# Reshaping a minibinder against TsaE

The target is the tRNA threonylcarbamoyladenosine biosynthesis protein TsaE from Verrucomicrobiota.

Target sequence: MDSIISASPEETERFGRRLGEKVRLQSVFALYGDLGAGKSTLACGIARGIGVREPVTSPTFTLVHEYRSGRLPLIHVDLYRLEGPREAEALHLEELWSEPAVLVIEWPEKMEDLLPPQTERWELLLLSEKERMIRPKGGPISRSGEAIL

Starting binder: DEAWELRPERREARILIFFIEKLRKRMGGDGAEFVRRLKERVKKHRNDPDVLRRLVEYIERVAEYLDRLQ

Computed backbone of the complex, before any changes:
Amino acid sequence: MDSIISASPEETERFGRRLGEKVRLQSVFALYGDLGAGKSTLACGIARGIGVREPVTSPTFTLVHEYRSGRLPLIHVDLYRLEGPREAEALHLEELWSEPAVLVIEWPEKMEDLLPPQTERWELLLLSEKERMIRPKGGPISRSGEAIL
Amino acid sequence: DEAWELRPERREARILIFFIEKLRKRMGGDGAEFVRRLKERVKKHRNDPDVLRRLVEYIERVAEYLDRLQ
Repeated sequence: MDSIISASPEETERFGRRLGEKVRLQSVFALYGDLGAGKSTLACGIARGIGVREPVTSPTFTLVHEYRSGRLPLIHVDLYRLEGPREAEALHLEELWSEPAVLVIEWPEKMEDLLPPQTERWELLLLSEKERMIRPKGGPISRSGEAIL
Repeated sequence: DEAWELRPERREARILIFFIEKLRKRMGGDGAEFVRRLKERVKKHRNDPDVLRRLVEYIERVAEYLDRLQ
């Protein structure tokens, strides 16, 4: 299991940087966790690992922000403002999976069944005021034995 | 018209139009005309990122106002 306990935003960002240094075109990250669990910090870390130089901020009503300053294009998706999968379908957001880019998706439960099969799922769990657990979520390595086919 | 909506640079306008349409449900009687005018502005300026960014900011303020009314 590749889980860590992060004691600070800097540690969360550093872990994201390690993930971002390994990504390839069409890598997809789905980031789960409650508001304030550090999803945007982890997304920023992934972007830094790719070499994105500008500040990475969550999108607003556009849902999607592209960054092209690193070694690969990065698409940061924040689905917070969607109500659920019906709206994701109406917007044809699954078209993003065809982009020659790395995708980082916050609030992926808003389109869970539409995520592409290569999606790496990570969850951030609040352990204390400063500590988060960052670990793989679900998929073929679920501890409960569930499989995603 | 549909070809312009498939381009990456126009995806933002498509998403913005979607959220503008959702405002109709929150605004009551005068909402239809307001929504129509905003959608026309987005379509008119679909290739102008600076104008679209300002429209995003405006829509955010409208949504915040509506949130306070509930």

Nothing here is measured: every structure and every effect on binding is a model's prediction.

## Design 1

What does Pro8→Ala + Glu12→Arg do to the starting binder? Predicted binding is far stronger, and this design becomes the incumbent. The start has no reliable placement on TsaE. Now Arg12, in the binder's first helix, forms a salt bridge with target Glu66, which Ala8 grazes. Reversing the charge beside an acid and removing a helix-disrupting proline could both help.

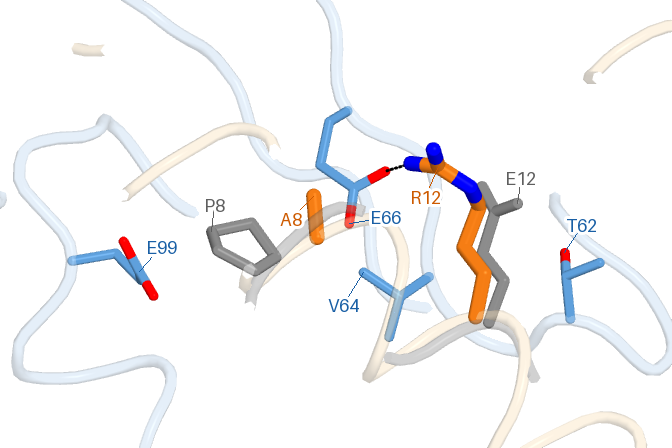
Glu12→Arg + Pro8→Ala near target Thr62, Val64, Glu66 and Glu99, with old side chains gray, new ones orange and target residues blue. Only one of the repeated predictions is pictured each time, with dashes for its possible hydrogen bonds; the description keeps to bonds found in a majority of the models.

## Design 2

How does Arg14→Met + Glu60→Pro compare? It is predicted to weaken binding, so the incumbent stays. Met14 still lies against target Leu91 but loses arginine's hydrogen bond to that backbone and its contact with His92. Pro60 keeps target Phe61, drops the hydrogen bond to Thr60, and may distort the binder's third helix.

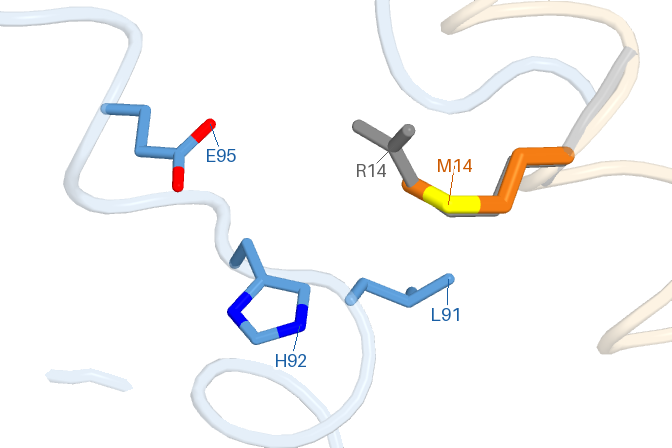
Arg14→Met beside target Leu91, His92 and Glu95.

## Design 3

What about Arg12→Phe + Lys22→Gly? These swaps are predicted to destabilize the complex severely and are dropped. Arg12 pairs with target Glu66 in the incumbent, and Lys22 with Glu83 and Glu87. Neither replacement can form a salt bridge, which may be why no dependable docking remains.

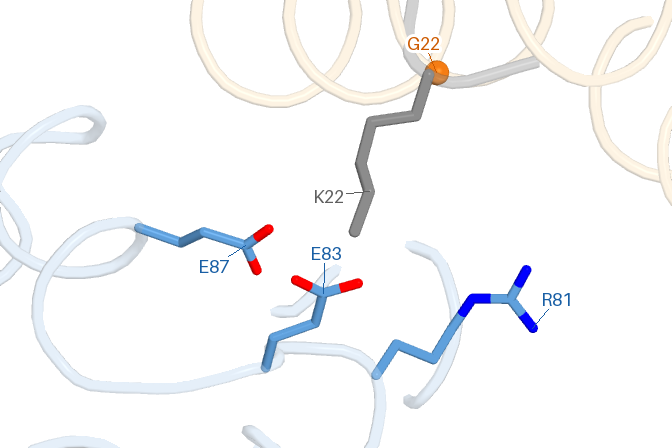
Lys22→Gly near target Arg81, Glu83 and Glu87.

## Design 4

What follows from Arg11→Gly + Arg12→Ala + Ile15→Gly + Glu60→Ala? Predicted binding is far weaker, with no convincing placement, and the incumbent holds. Gone are the arginines that pair with target Glu66 and Glu99, the isoleucine covering Thr62, Leu63 and Val64, and the glutamate bonded to Thr60. Glycines may also loosen the first helix.

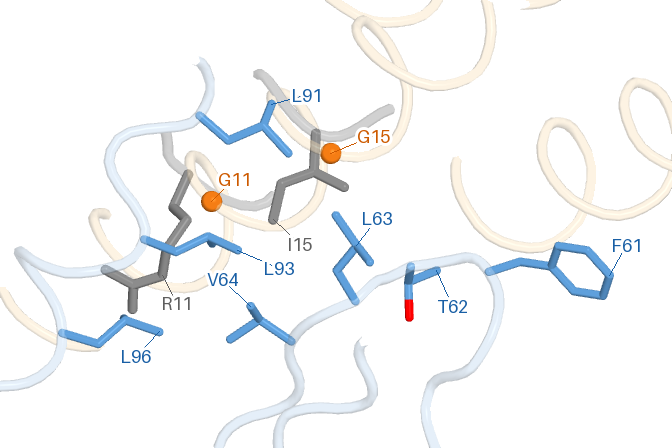
Ile15→Gly + Arg11→Gly facing target Phe61, Thr62, Leu63, Val64, Leu91, Leu93 and Leu96.

## Design 5

Where does Arg11→Tyr + Ile59→Met lead? Predicted binding is essentially unchanged, and the incumbent stays. Tyr11 keeps target Leu96 and trades arginine's salt bridges for a hydrogen bond to Glu99, while position 59 stays clear of the target. Binder Arg12 and Glu5 lose their salt bridges too, but Trp4, Arg12 and Leu16 gain packing against target Pro73, Thr62 and Phe61, respectively, which may compensate.

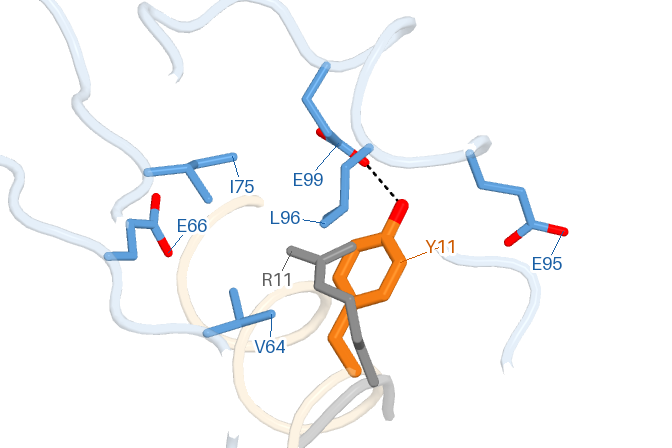
Arg11→Tyr among target Val64, Glu66, Ile75, Glu95, Leu96 and Glu99.

## Design 6

What comes of Arg53→Glu + Ala63→Asp in the third helix? The pair is predicted to stabilize the complex and is carried forward. Asp63 keeps alanine's contact with target Phe61 and adds a salt bridge to Arg81, the likeliest source of the gain. Position 53 has no lasting contact in either form, though an indirect contribution is possible.

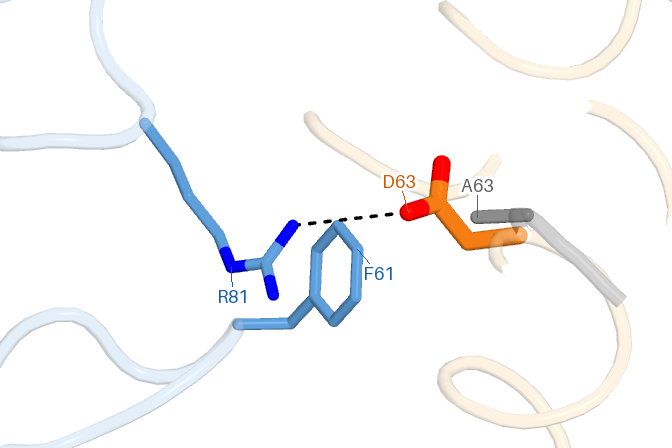
Ala63→Asp beside target Phe61 and Arg81.

## Design 7

And Glu33→Arg + Asp48→Asn? Predicted binding hardly moves, so neither swap is kept. These positions, in the binder's second helix and the following loop, do not engage TsaE before or after, which probably explains why their charge matters little.

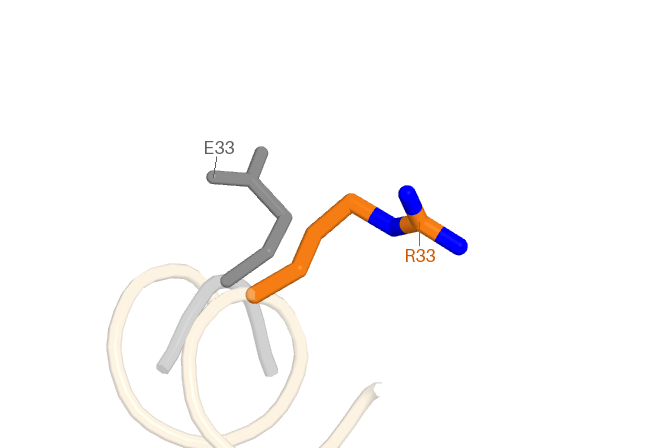
Glu33→Arg, with no target residue close enough to draw.

## Design 8

How does Ala8→Tyr + Phe19→Asp fare? It is predicted to weaken binding sharply, leaving no reliable docking, and is set aside. Phe19 rests on target Phe61, Leu63 and Arg81, a largely greasy surface poorly suited to aspartate. Tyrosine may also be too bulky where Ala8 meets target Glu66.

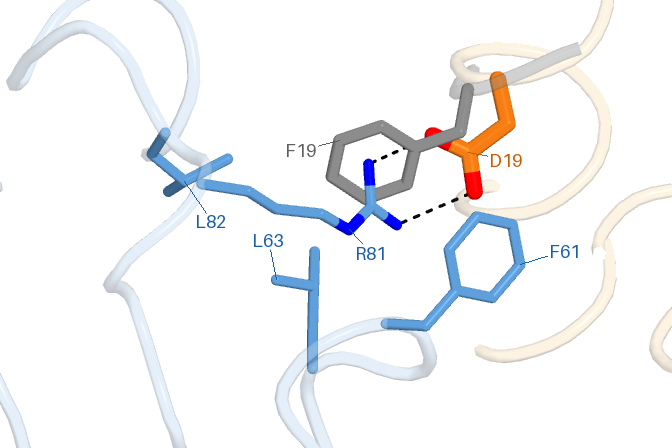
Phe19→Asp near target Phe61, Leu63, Arg81 and Leu82.

## Design 9

What happens with Arg7→Thr + Leu16→Lys? The complex is predicted to be greatly destabilized, with no clear placement, so the incumbent remains. Threonine cannot reproduce Arg7's salt bridge to target Glu99. Leu16 only brushes target Phe61, but a charge there might disturb the binder's own packing.

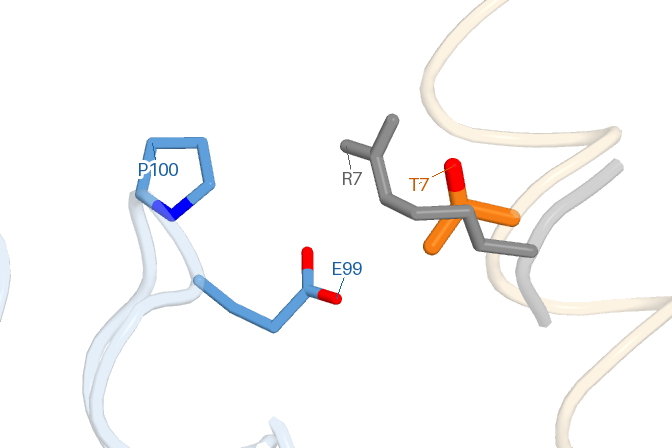
Arg7→Thr near target Glu99 and Pro100.

## Design 10

What is the effect of Ile15→Met + Leu16→Thr? Predicted binding is much weaker, and both swaps are discarded. Met15 retains target Leu63, Val64 and Leu91 but loses Thr62, and Thr16 no longer reaches Phe61. Binder Phe19 and Asp63 also leave that ring. Although binder Val56 picks it up and Glu60 switches from target Thr60 to Arg81, the hydrophobic fit seems poorer.

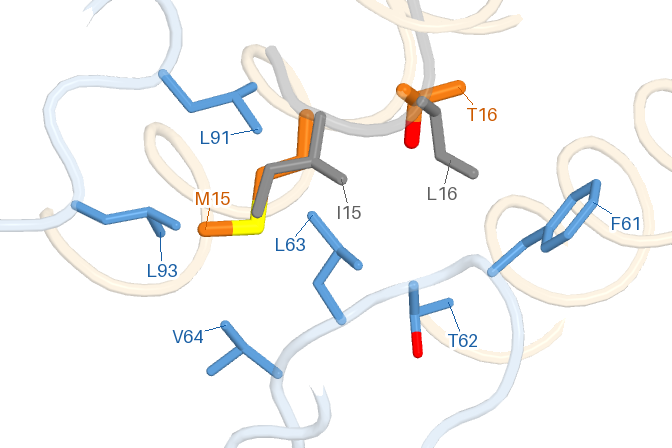
Ile15→Met + Leu16→Thr facing target Phe61, Thr62, Leu63, Val64, Leu91 and Leu93.

## Design 11

Does Glu9→Gln + Ala32→Asp change anything? Predicted binding stays about level, and the incumbent is retained. Neither position holds a contact with TsaE before or after. Binder Val56 settles against target Thr62, to no evident benefit.

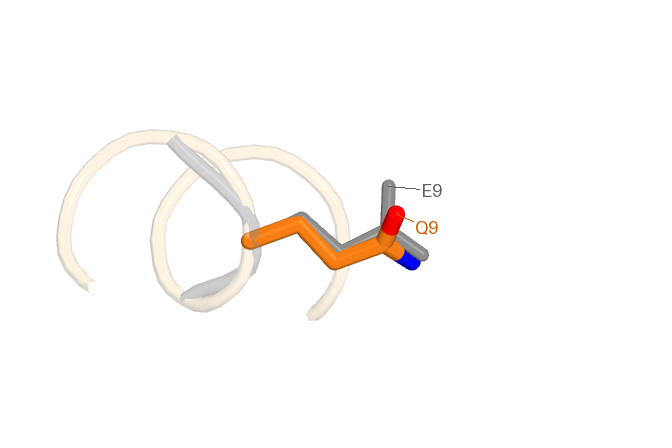
Glu9→Gln, with no target residue within drawing range.

## Design 12

What does Val56→Ala + Tyr58→Val bring? It is predicted to strengthen binding and becomes the incumbent. Val56 skims target Thr60 and Thr62, whereas Ala56 skims Phe61 and Thr62; position 58 stays off the interface. Binder Glu60 exchanges its hydrogen bond to Thr60 for a salt bridge with Arg81. Smaller side chains may let the third helix sit better, but that bridge also appears in design 10 and cannot guarantee a gain.

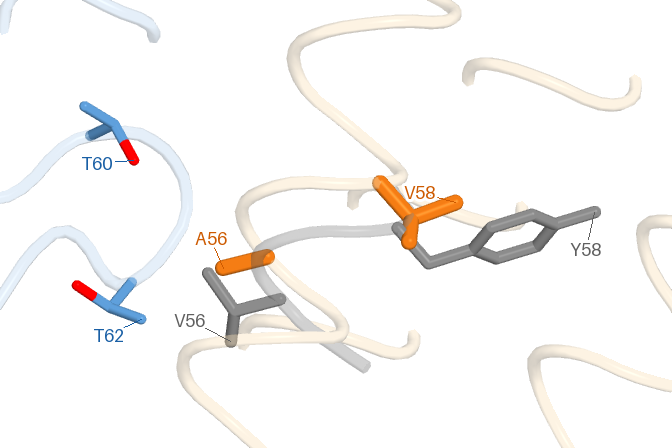
Val56→Ala + Tyr58→Val near target Thr60 and Thr62.

## Design 13

How about Asp1→Trp + Ile15→Val + Phe19→Val + Ile59→Val? Predicted binding is far weaker, so the incumbent stands. Trp1 replaces a salt bridge to target Arg68 with packing. Val15 loses target Leu91, Val19 loses Leu63 and Arg81, and Val59 loses Phe61, while binder Glu60 parts from Arg81. The valines seem too short to cover this surface, even with binder Phe18 newly reaching Leu63 and Leu82.

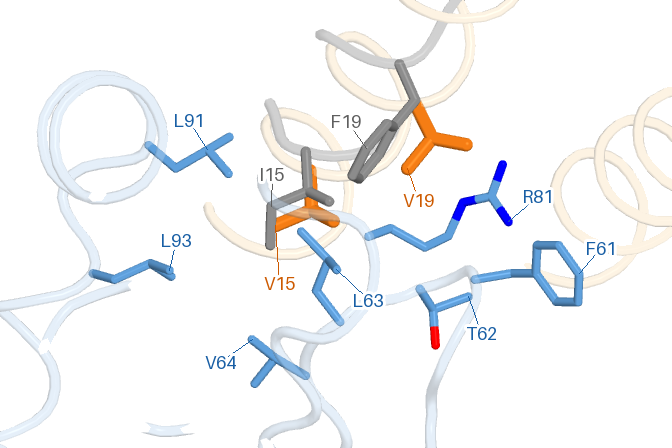
Ile15→Val + Phe19→Val facing target Phe61, Thr62, Leu63, Val64, Arg81, Leu91 and Leu93.

## Design 14

What results from Arg7→Asn + Arg14→Pro? The swaps are predicted to destabilize the complex heavily and are not adopted. Asn7 has a backbone hydrogen bond with target Glu99 in place of a salt bridge. Pro14 merely grazes Leu91, losing the hydrogen bond there and the His92 contact. The first helix appears to shift, as binder Asp1 and Trp4 leave target Arg68 and binder Glu9 approaches the like-charged Glu66.

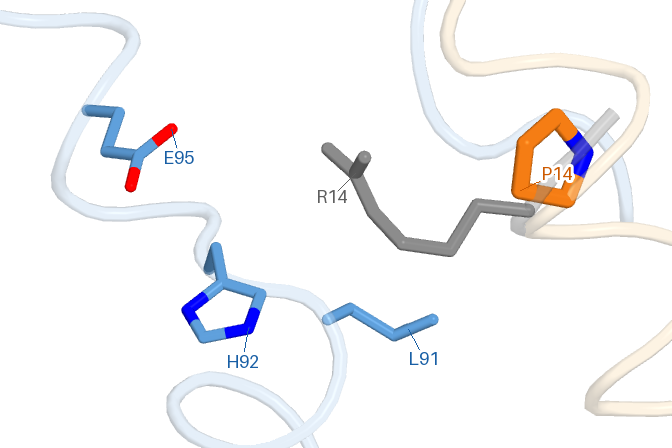
Arg14→Pro beside target Leu91, His92 and Glu95.

## Design 15

What do we get from Arg24→Gly + His45→Tyr + Pro49→Lys + Glu57→Lys? Predicted binding is stronger, making this the incumbent. None of the old residues holds a contact with TsaE, and among the new ones only Lys49 lightly touches target Glu66. Its positive charge suits that acid, but so faint a contact does not explain the gain.

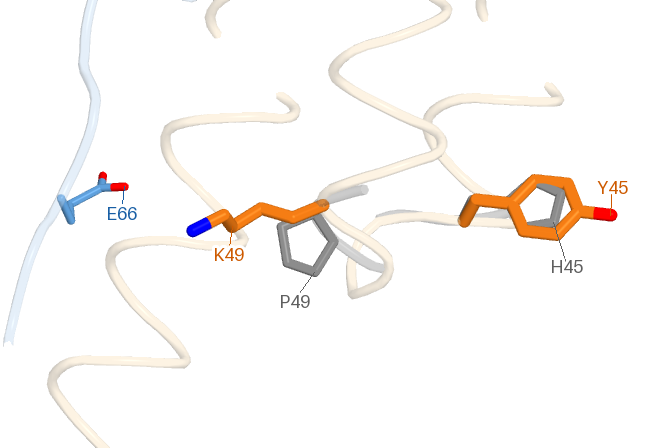
Pro49→Lys + His45→Tyr, shown with target Glu66.

## Design 16

What does Ala13→Val + Arg54→Lys do? It is predicted to weaken binding, and the incumbent is kept. Neither position engages TsaE in either form, so the effect is probably indirect. Binder Ile15 slides from target Thr62 to Val64, Phe19 loses Phe61, and Glu53 loses the hydrogen bond it now makes to His65 in the incumbent.

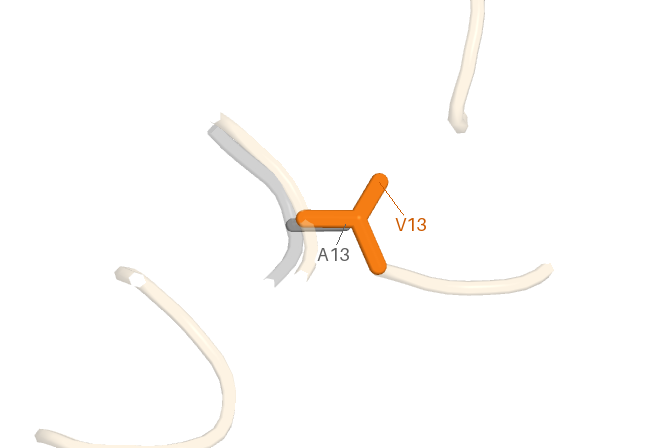
Ala13→Val, with no target residue near enough to show.

## Design 17

Where does Arg7→Leu + Arg14→Glu + Phe18→Leu + Glu53→Asp leave us? Predicted binding is much weaker, with no trustworthy docking, and the swaps are dropped. The old side chains meet target Glu99 (Arg7), Leu91 and His92 (Arg14), Glu87 and Leu91 (Phe18), and His65 (Glu53). Less positive charge against an acidic surface and shorter side chains could all contribute.

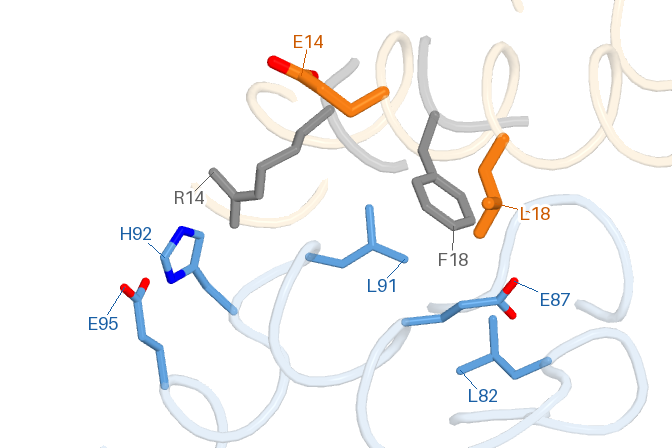
Phe18→Leu + Arg14→Glu near target Leu82, Glu87, Leu91, His92 and Glu95.

## What does TsaE want from a binder?

Design 15 is the best overall, carrying the swaps of designs 1, 6 and 12 as well as its own. Its modelled interface is well defined, and predicted binding is far stronger than at the start.

Final binder: DEAWELRAERRRARILIFFIEKLGKRMGGDGAEFVRRLKERVKKYRNDKDVLERLAKVIERVDEYLDRLQ

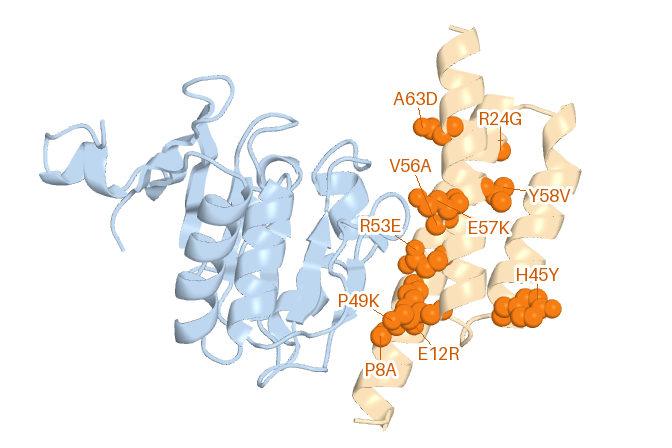
The final complex, with the target pale blue, the binder pale orange and side chains that differ from the start as orange spheres.

The predictions favor a first helix with a hydrophobic center flanked by positive charge. Binder Ile15, Phe18 and Phe19 supply the bulk to cover target Phe61, Thr62, Leu63 and Leu91. Binder Arg7, Arg11 and Arg12 meet target Glu99 and Glu66, Lys22 meets Glu83 and Glu87, and Arg14 bonds to the Leu91 backbone. Tyrosine appears tolerable at position 11. Near the binder's tip, Trp4 lies on target Glu66, Arg68 and Pro100, and Glu5 pairs with Arg68.

On the third helix, the predictions favor acids: binder Asp63 pairs with target Arg81 and Glu53 bonds to His65, while Ile59, Glu60 and Asp63 rest on Phe61.

The models argue against shrinking or charging the hydrophobic center, removing the basic residues at 7, 14 and 22, and placing proline or glycine at helical contact sites. Every design combines swaps, so these preferences are inferences rather than isolated effects.